Biochemist: The target is a protein from the truffle genus Tuber, annotated as containing a NACHT-NTPase and P-loop NTPases N-terminal domain. The binder is a nanobody, and both chains are numbered sequentially.

Target, possibly one domain of the full protein: MPKQKPSSAKALYRAAASARFLAEDVRAALLICPQLPHVDEIIRGVDEIGGVLDGVLGGLRDGSEKEGLEREVVERCRRTLDAVVGVVDLFLEEEVEGY

Starting nanobody: QVQLQESGGGLVMTGGSLRLSCAVSGRGISRLAIAWFRQAPGKEREFVSGMGWSDGSTYSADSVKDRFTISRDKTKNTVYLQMNSLKPEDTAVYYCAALIDLLGRPYTSEERFAYWGQGTQVTVSS

The predicted pose of the binder on its target:
Amino acid sequence: MPKQKPSSAKALYRAAASARFLAEDVRAALLICPQLPHVDEIIRGVDEIGGVLDGVLGGLRDGSEKEGLEREVVERCRRTLDAVVGVVDLFLEEEVEGY
Amino acid sequence: QVQLQESGGGLVMTGGSLRLSCAVSGRGISRLAIAWFRQAPGKEREFVSGMGWSDGSTYSADSVKDRFTISRDKTKNTVYLQMNSLKPEDTAVYYCAALIDLLGRPYTSEERFAYWGQGTQVTVSS
């Protein structure tokens, strides 16, 4: 069963990379939501998540694998980013003009 | 939390047409960008066509833009890839993929896509 381990590492890399790109996009969206409460604090949190994900990606690329712990870290980062997306999404809606 | 399921693959003659479907379920569907990728035997997975779910904007790889059309049916939460004038070089496993698109950008790199279907085989025979 040689494919299971490479598939697992490939899946972890994909999860980390897509989360890292999401962090970039979330950060950019936060900059256009100045009315969002605590936006500077949220941006700092997103930047910390980016740094964690950069570390995970670096470790996966150079083969220093700790896939069990890295998977949990990536999942936690993604859940936090998804929560921020939910908040940002509320402030990106501009349709309330309905006269 | 987003799930994607492809269907509609099969065997088709050169010059023929085929429509692939990608059923989308989960939360936040309106914020998704959804794309088709394909992987031929021995080749890297490549971008085919994509669209933003909410605004319906579309973008396609140059190699298919005259023959393939991406569309969606919001009532069925389904994205389609209409493939016309099929050629043997279109033979591949086709994957539906999605990402959360906050900025409305046309993403084509597979690394950006967090959600993937299992793939559906398309075979174009002479």

Where is the site?

Structural biologist: It lies on helical stretches from Arg14 to Ala29 and Val74 to Asp89, with loop residues Leu92 and Glu93 alongside. The nanobody binds mostly through CDR3 in the model, while its CDR1 Arg31 pairs with target Asp89. All structures and binding effects here are computed; none are measured.

Biochemist: What does L99E/I100Y/E111D in CDR3 do?

Structural biologist: It is predicted to strengthen binding and becomes the baseline. Leu99 has no lasting contact, whereas Glu99 forms a salt bridge with target Arg78. Tyr100 keeps isoleucine's contact with target Leu22 and also reaches Asp82 and Val85. Asp111 retains a backbone hydrogen bond to target Ser18, trading Phe21 for Tyr13 and Ala17. Charge pairing and broader coverage plausibly help, though their shares cannot be separated.

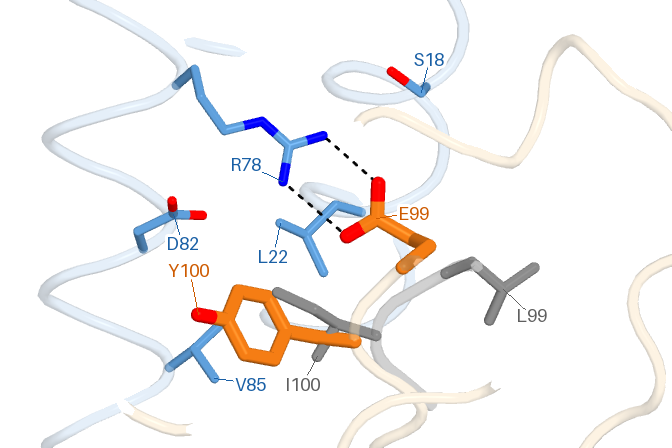
I100Y and L99E near Leu22, Arg78, Asp82 and Val85, with old side chains gray, new ones orange and target residues blue. These views use one predicted model apiece and draw its polar contacts as dashes; the discussion ignores those that don't recur across predictions.

Biochemist: And L102R/D111G/F113Y?

Structural biologist: Predicted affinity is far lower, and the mutant has no reliable pose. Baseline Leu102 rests against target Val26, Ala29 and Val85, a nonpolar patch that probably suits a charged arginine poorly. Glycine may also loosen the backbone that bonds to target Ser18. Binder Phe113 only grazes the target.

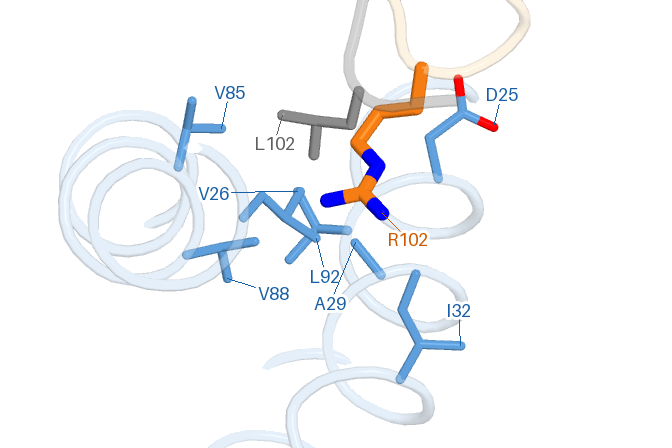
L102R, laid onto the baseline pose, near target Val26, Ala29 and Val85.

Biochemist: How about E99Y/L102V/F113H?

Structural biologist: The modelled interface deteriorates sharply, leaving no trustworthy placement. Tyrosine lacks Glu99's charge for target Arg78, and valine, though nonpolar, may be too short to fill Leu102's patch. His113 could also contribute.

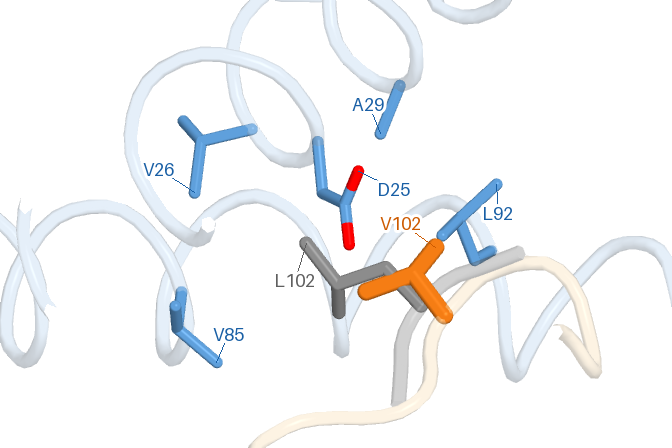
L102V, overlaid on the baseline pose, beside target Val26, Ala29 and Val85.

Biochemist: What happens with E99D/Y100F/Y107Q?

Structural biologist: This is predicted to weaken binding, so the baseline stands. Asp99 still pairs with target Arg78. Phe100 keeps target Leu22 and Val85 but, lacking the hydroxyl, misses Asp82. Gln107 gives up tyrosine's faint contact with target Asp25, and binder Arg105 loses its salt bridge there. These small losses may add up.

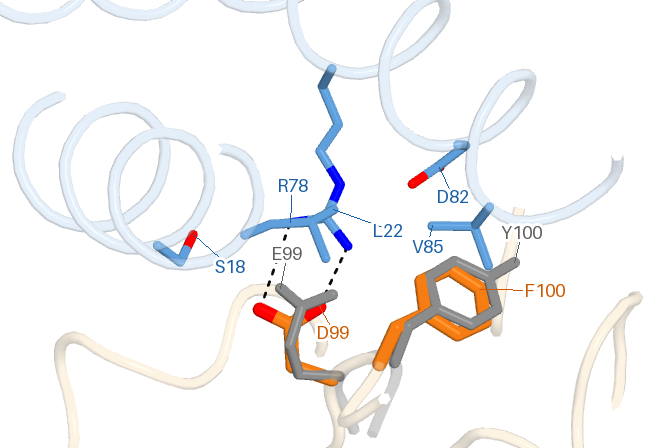
Y100F and E99D with target Leu22, Arg78, Asp82 and Val85.

Biochemist: And E110D/A114F, further along CDR3?

Structural biologist: The modelled interface improves, and both substitutions carry forward. Glu110 pairs with target Lys10; the shorter Asp110 pairs with Arg14 instead. Where Ala114 hardly reaches the target, Phe114 lies against Ala15 and Arg78, whose long side chain offers a good surface for a ring. Together they apparently outweigh the loss of binder Leu103's contact with Ala29 and Arg105's bridge to Asp25.

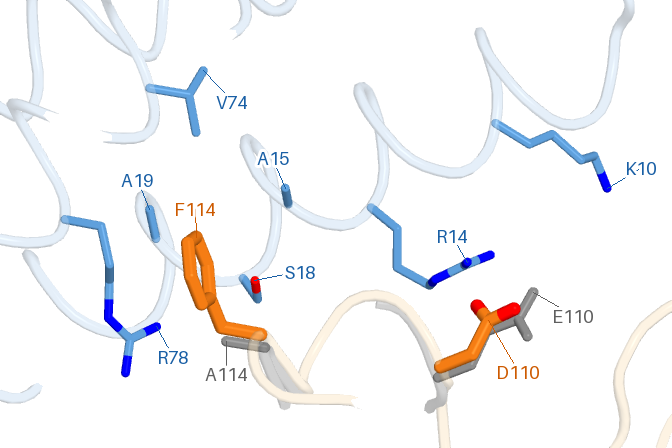
A114F and E110D among target Lys10, Arg14, Ala15 and Arg78.

Biochemist: What about Y107F/R112Y/F113N?

Structural biologist: Predicted affinity drops steeply, with no dependable pose. In the baseline, Tyr107 hydrogen-bonds to target Asp25, while Arg112 forms a salt bridge with it and leans on Phe21. Removing both the hydroxyl and the charge probably leaves Asp25 short of partners, although Asn113 may matter too.

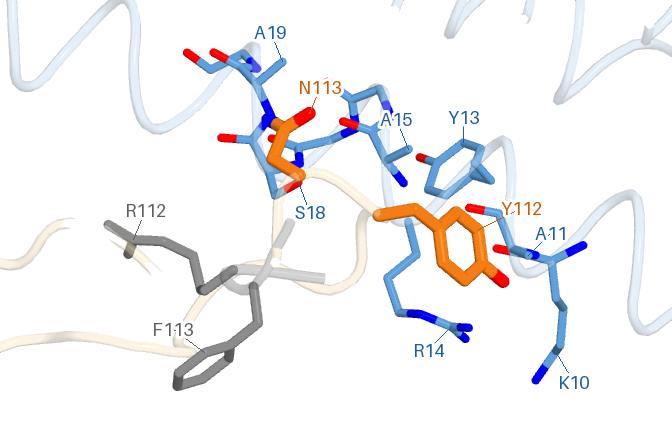
R112Y and F113N, placed on the baseline pose, near target Arg14, Ala17 and Ser18.

Biochemist: How does S30R/L102I/Y115S fare?

Structural biologist: It is predicted to weaken binding greatly, and its position on the target is uncertain. Serine cannot match Tyr115, which lies along target Arg78 and hydrogen-bonds to Asp82. Isoleucine branches closer to the backbone than Leu102 and may fit the nonpolar patch differently. Ser30, in CDR1, only skims target Glu93.

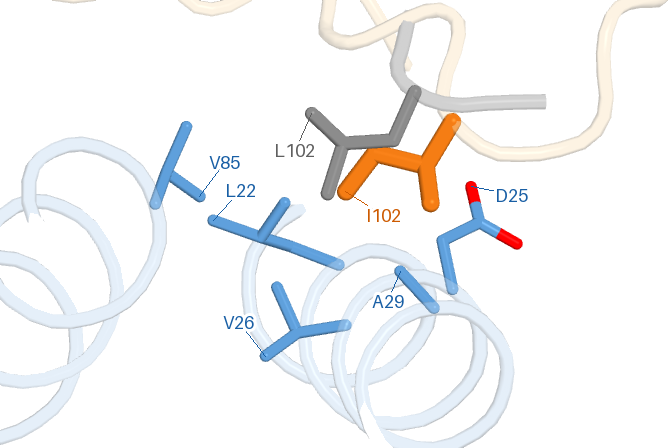
L102I beside target Val26, Ala29 and Val85.

Biochemist: What does G28T/G52K, in CDR1 and CDR2, do?

Structural biologist: Predicted affinity is about the same, so neither is adopted. Thr28 touches target Asp89, which glycine does not, but with no evident benefit. Position 52 makes no persistent target contact as either residue.

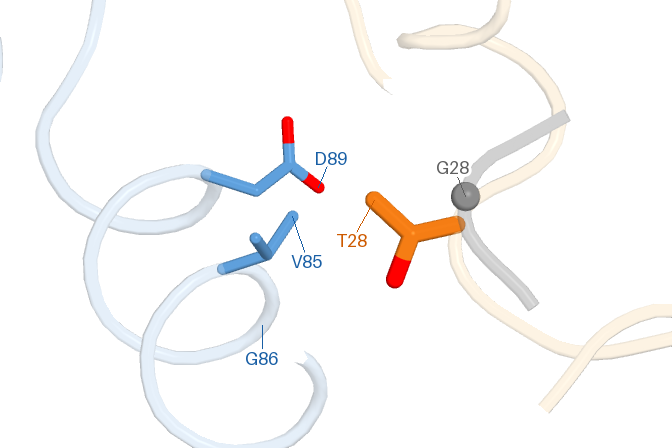
G28T near target Val85, Gly86 and Asp89.

Biochemist: And G28T/I29L/G52K?

Structural biologist: The modelled interface is essentially no better or worse, and the baseline stays. Thr28 again meets target Asp89, while positions 29 and 52 remain out of contact. Framework Trp116 loses its contact with target Arg14, at no obvious cost.

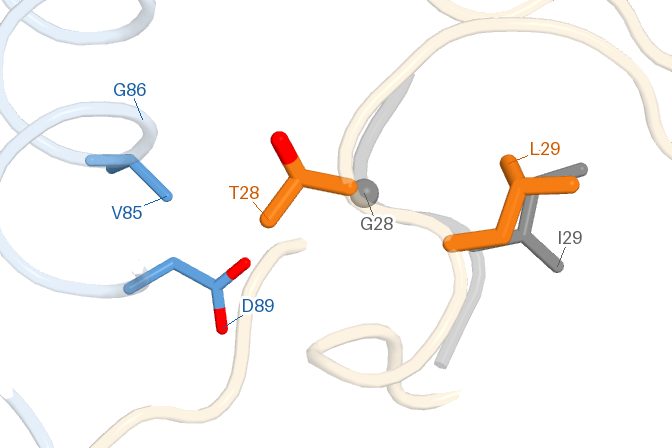
G28T and I29L, with target Val85, Gly86 and Asp89.

Biochemist: What about G28T/S109T?

Structural biologist: Predicted affinity is lower. Neither position holds a target contact before or after. Binder Trp116 leaves Arg14, yet Leu103 regains Ala29 and Arg105 regains Asp25, so the contacts do not explain the decline.

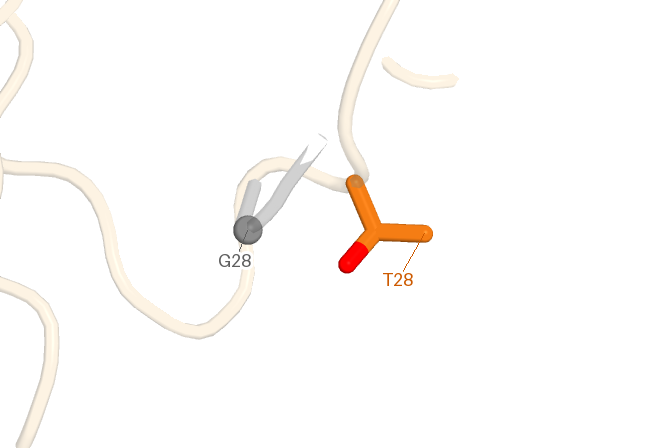
G28T, with the earlier binder laid onto the new pose and no target residue close enough to draw.

Biochemist: And the combination G28T/G52K/S109T?

Structural biologist: It is predicted to leave binding roughly unchanged and is not kept. Thr28 touches target Asp89, Lys52 and Thr109 find no partner, and Trp116 again loses Arg14. Threonine at 109 therefore does not always carry a penalty.

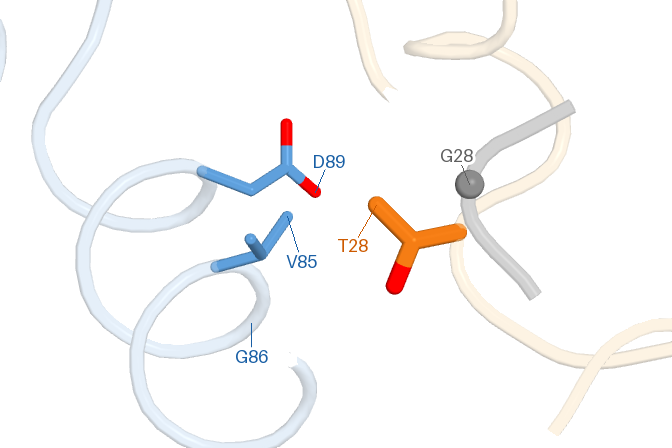
G28T alongside target Val85, Gly86 and Asp89.

Biochemist: How about Y100V/R112L/F114I?

Structural biologist: The modelled interface deteriorates severely, and no credible pose emerges. Smaller aliphatic side chains replace the rings covering target Leu22 and Val85, and Ala15 and Arg78. Leucine also cannot reproduce Arg112's salt bridge with target Asp25. Any of these losses could be responsible.

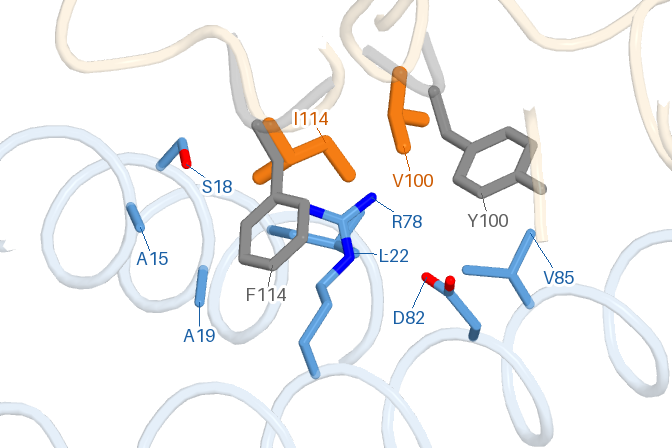
Y100V and F114I, set on the baseline pose, near target Ala15, Leu22, Arg78 and Val85.

Biochemist: What comes of R31H/L102T/D111E?

Structural biologist: Predicted affinity is much lower, again without a convincing placement. Histidine is shorter than Arg31 and mostly neutral, so it probably cannot maintain the bridge to target Asp89. Threonine brings a small polar side chain to Leu102's nonpolar patch. Glu111 restores the starting residue, which is compatible with a pose there, so I suspect the other substitutions more.

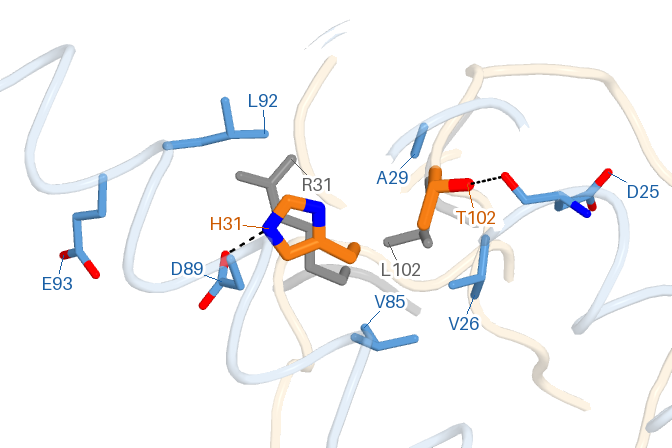
L102T and R31H with target Val26, Ala29, Val85, Asp89 and Leu92.

Biochemist: And E99N/F114W?

Structural biologist: That is predicted to weaken binding substantially. Asn99 replaces the salt bridge with hydrogen bonds to target Arg78 and the Ser18 backbone. Trp114 keeps phenylalanine's contacts and adds target Ala19 and Val74. Meanwhile, binder Tyr107 loses its hydrogen bond to Asp25, and both Leu102 and the like-charged Asp101 approach that residue. The wider contact apparently cannot offset poorer electrostatics.

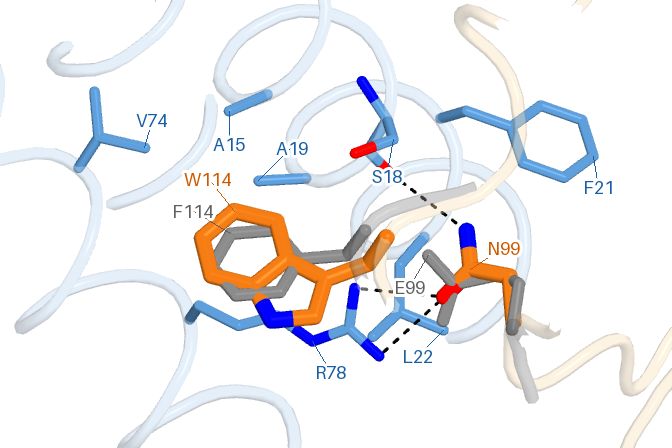
F114W and E99N among target Ala15, Ser18, Ala19, Val74 and Arg78.

Biochemist: What does G28T/D101N/P106I do?

Structural biologist: Predicted affinity is higher, making this the new baseline. Thr28 touches target Asp89, but it does that in mutants with no gain too. Positions 101 and 106 in CDR3 have no stable target contact before or after, yet Leu103 recovers target Ala29 and Arg105 recovers its bridge to Asp25. Removing an acid near Asp25, or replacing the rigid proline, may help the loop settle. Those recovered contacts also appear with G28T/S109T, however, so they are not a full explanation.

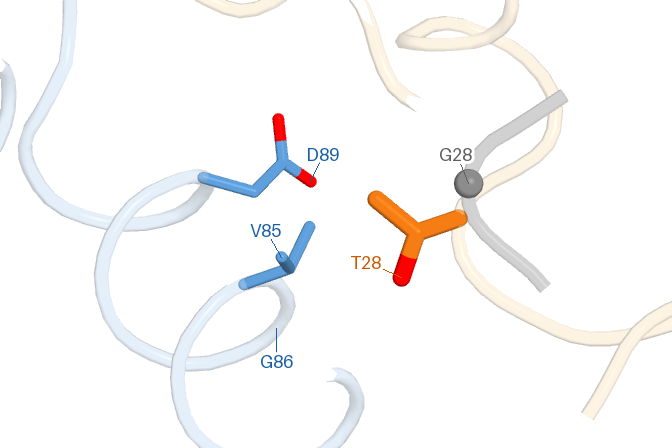
G28T next to target Val85, Gly86 and Asp89.

Biochemist: How does D55T/E99S/R112N compare?

Structural biologist: The modelled interface deteriorates markedly, and the nanobody shifts. Ser99 only brushes target Arg78, and Asn112 only brushes Ser18 and Phe21, so both positions lose their salt bridges. Tyr107's hydrogen bond to target Asp25 goes too. Thr55 in CDR2 comes faintly within reach of target Glu95 and Glu97, and Leu102 gains contact with Asp25, but these seem poor replacements for charge pairs.

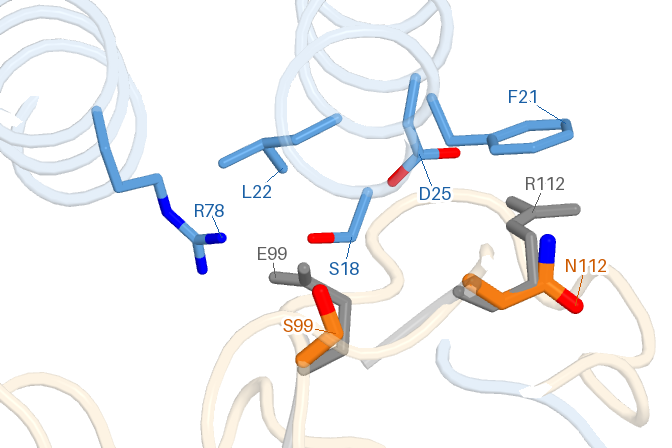
R112N and E99S near target Ser18, Phe21, Asp25 and Arg78.

Biochemist: And R31A/Y100W/D110E?

Structural biologist: Predicted affinity is far lower. Ala31 loses arginine's bridge to target Asp89 and its contact with Leu92, while Glu110 scarcely reaches Arg14, Asp110's partner. Trp100 keeps target Leu22 and Val85 and adds a hydrogen bond to Asp82, although binder Leu102 slips from Val26 toward Val88. The lost salt bridges are a plausible cause, so tryptophan itself cannot be judged.

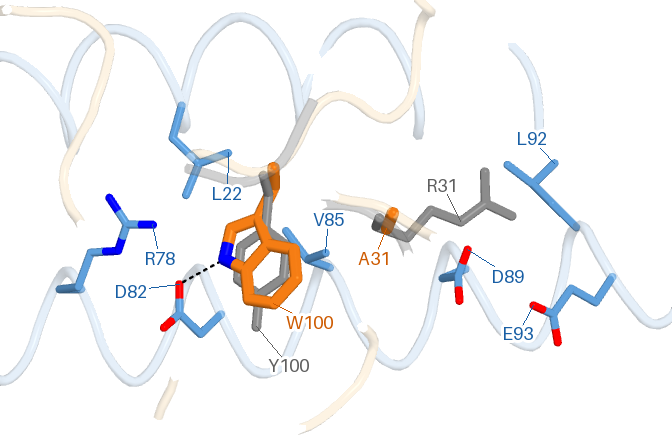
Y100W and R31A with target Leu22, Asp82, Val85, Asp89 and Leu92.

Biochemist: What about E99G/L103S/D111V?

Structural biologist: It is predicted to weaken binding considerably, and the pose moves. Gly99 loses target Arg78, and Ser103 loses leucine's contacts with Asp25 and Ala29. Val111 still hydrogen-bonds to target Ser18 but trades Arg14 for Phe21. Binder Arg31 leaves Asp89 and Tyr100 leaves Leu22. New hydrogen bonds from binder Arg27 to the backbone of Asp89 and Leu92 apparently do not compensate.

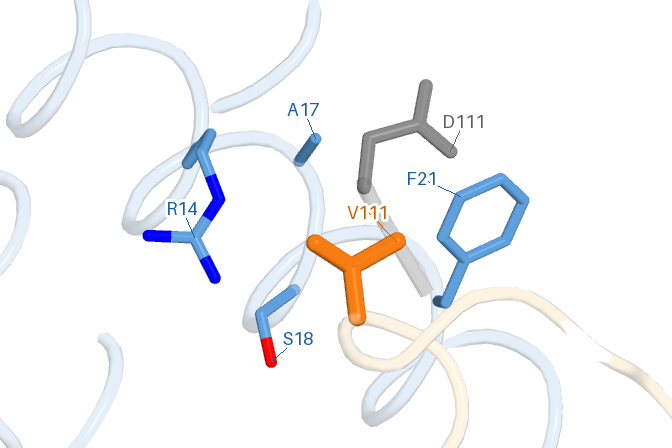
D111V beside target Arg14, Ala17, Ser18 and Phe21.

Biochemist: Which design comes out best overall?

Structural biologist: The one carrying G28T/L99E/I100Y/D101N/P106I/E110D/E111D/A114F. Its interface is confidently modelled, and its predicted affinity is far higher than the starting nanobody's.

Its sequence: QVQLQESGGGLVMTGGSLRLSCAVSGRTISRLAIAWFRQAPGKEREFVSGMGWSDGSTYSADSVKDRFTISRDKTKNTVYLQMNSLKPEDTAVYYCAAEYNLLGRIYTSDDRFFYWGQGTQVTVSS

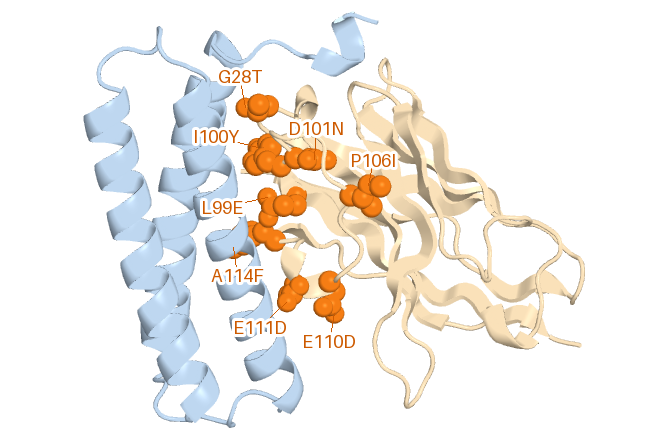
The whole final complex, with the target pale blue, the binder pale orange and side chains that differ from the start as orange spheres.

Biochemist: So what does this target want from a binder?

Structural biologist: The predictions favor nonpolar contact flanked by matched charges. Binder Leu102 covers target Val26, Ala29 and Val85, with Leu103 alongside. Rings suit positions 100, 114 and 115: Tyr100 over Leu22 and Val85, Phe114 against Ala15 and Arg78, and Tyr115 along Arg78 with a hydrogen bond to Asp82.

For charges, they favor Glu99 opposite target Arg78, Asp110 opposite Arg14, and Arg31 opposite Asp89. Target Asp25 takes binder Arg105, Arg112 and the Tyr107 hydroxyl, while the backbone at 111 bonds to target Ser18.

They argue against replacing Leu102, even conservatively, neutralizing 31, 99 or 112, shrinking the rings, or bringing an acid close to Asp25. Substitutions at 29 and 52 show no predicted benefit. Since every mutant combines substitutions, these preferences are inferred from patterns, and no single residue's effect is firmly established.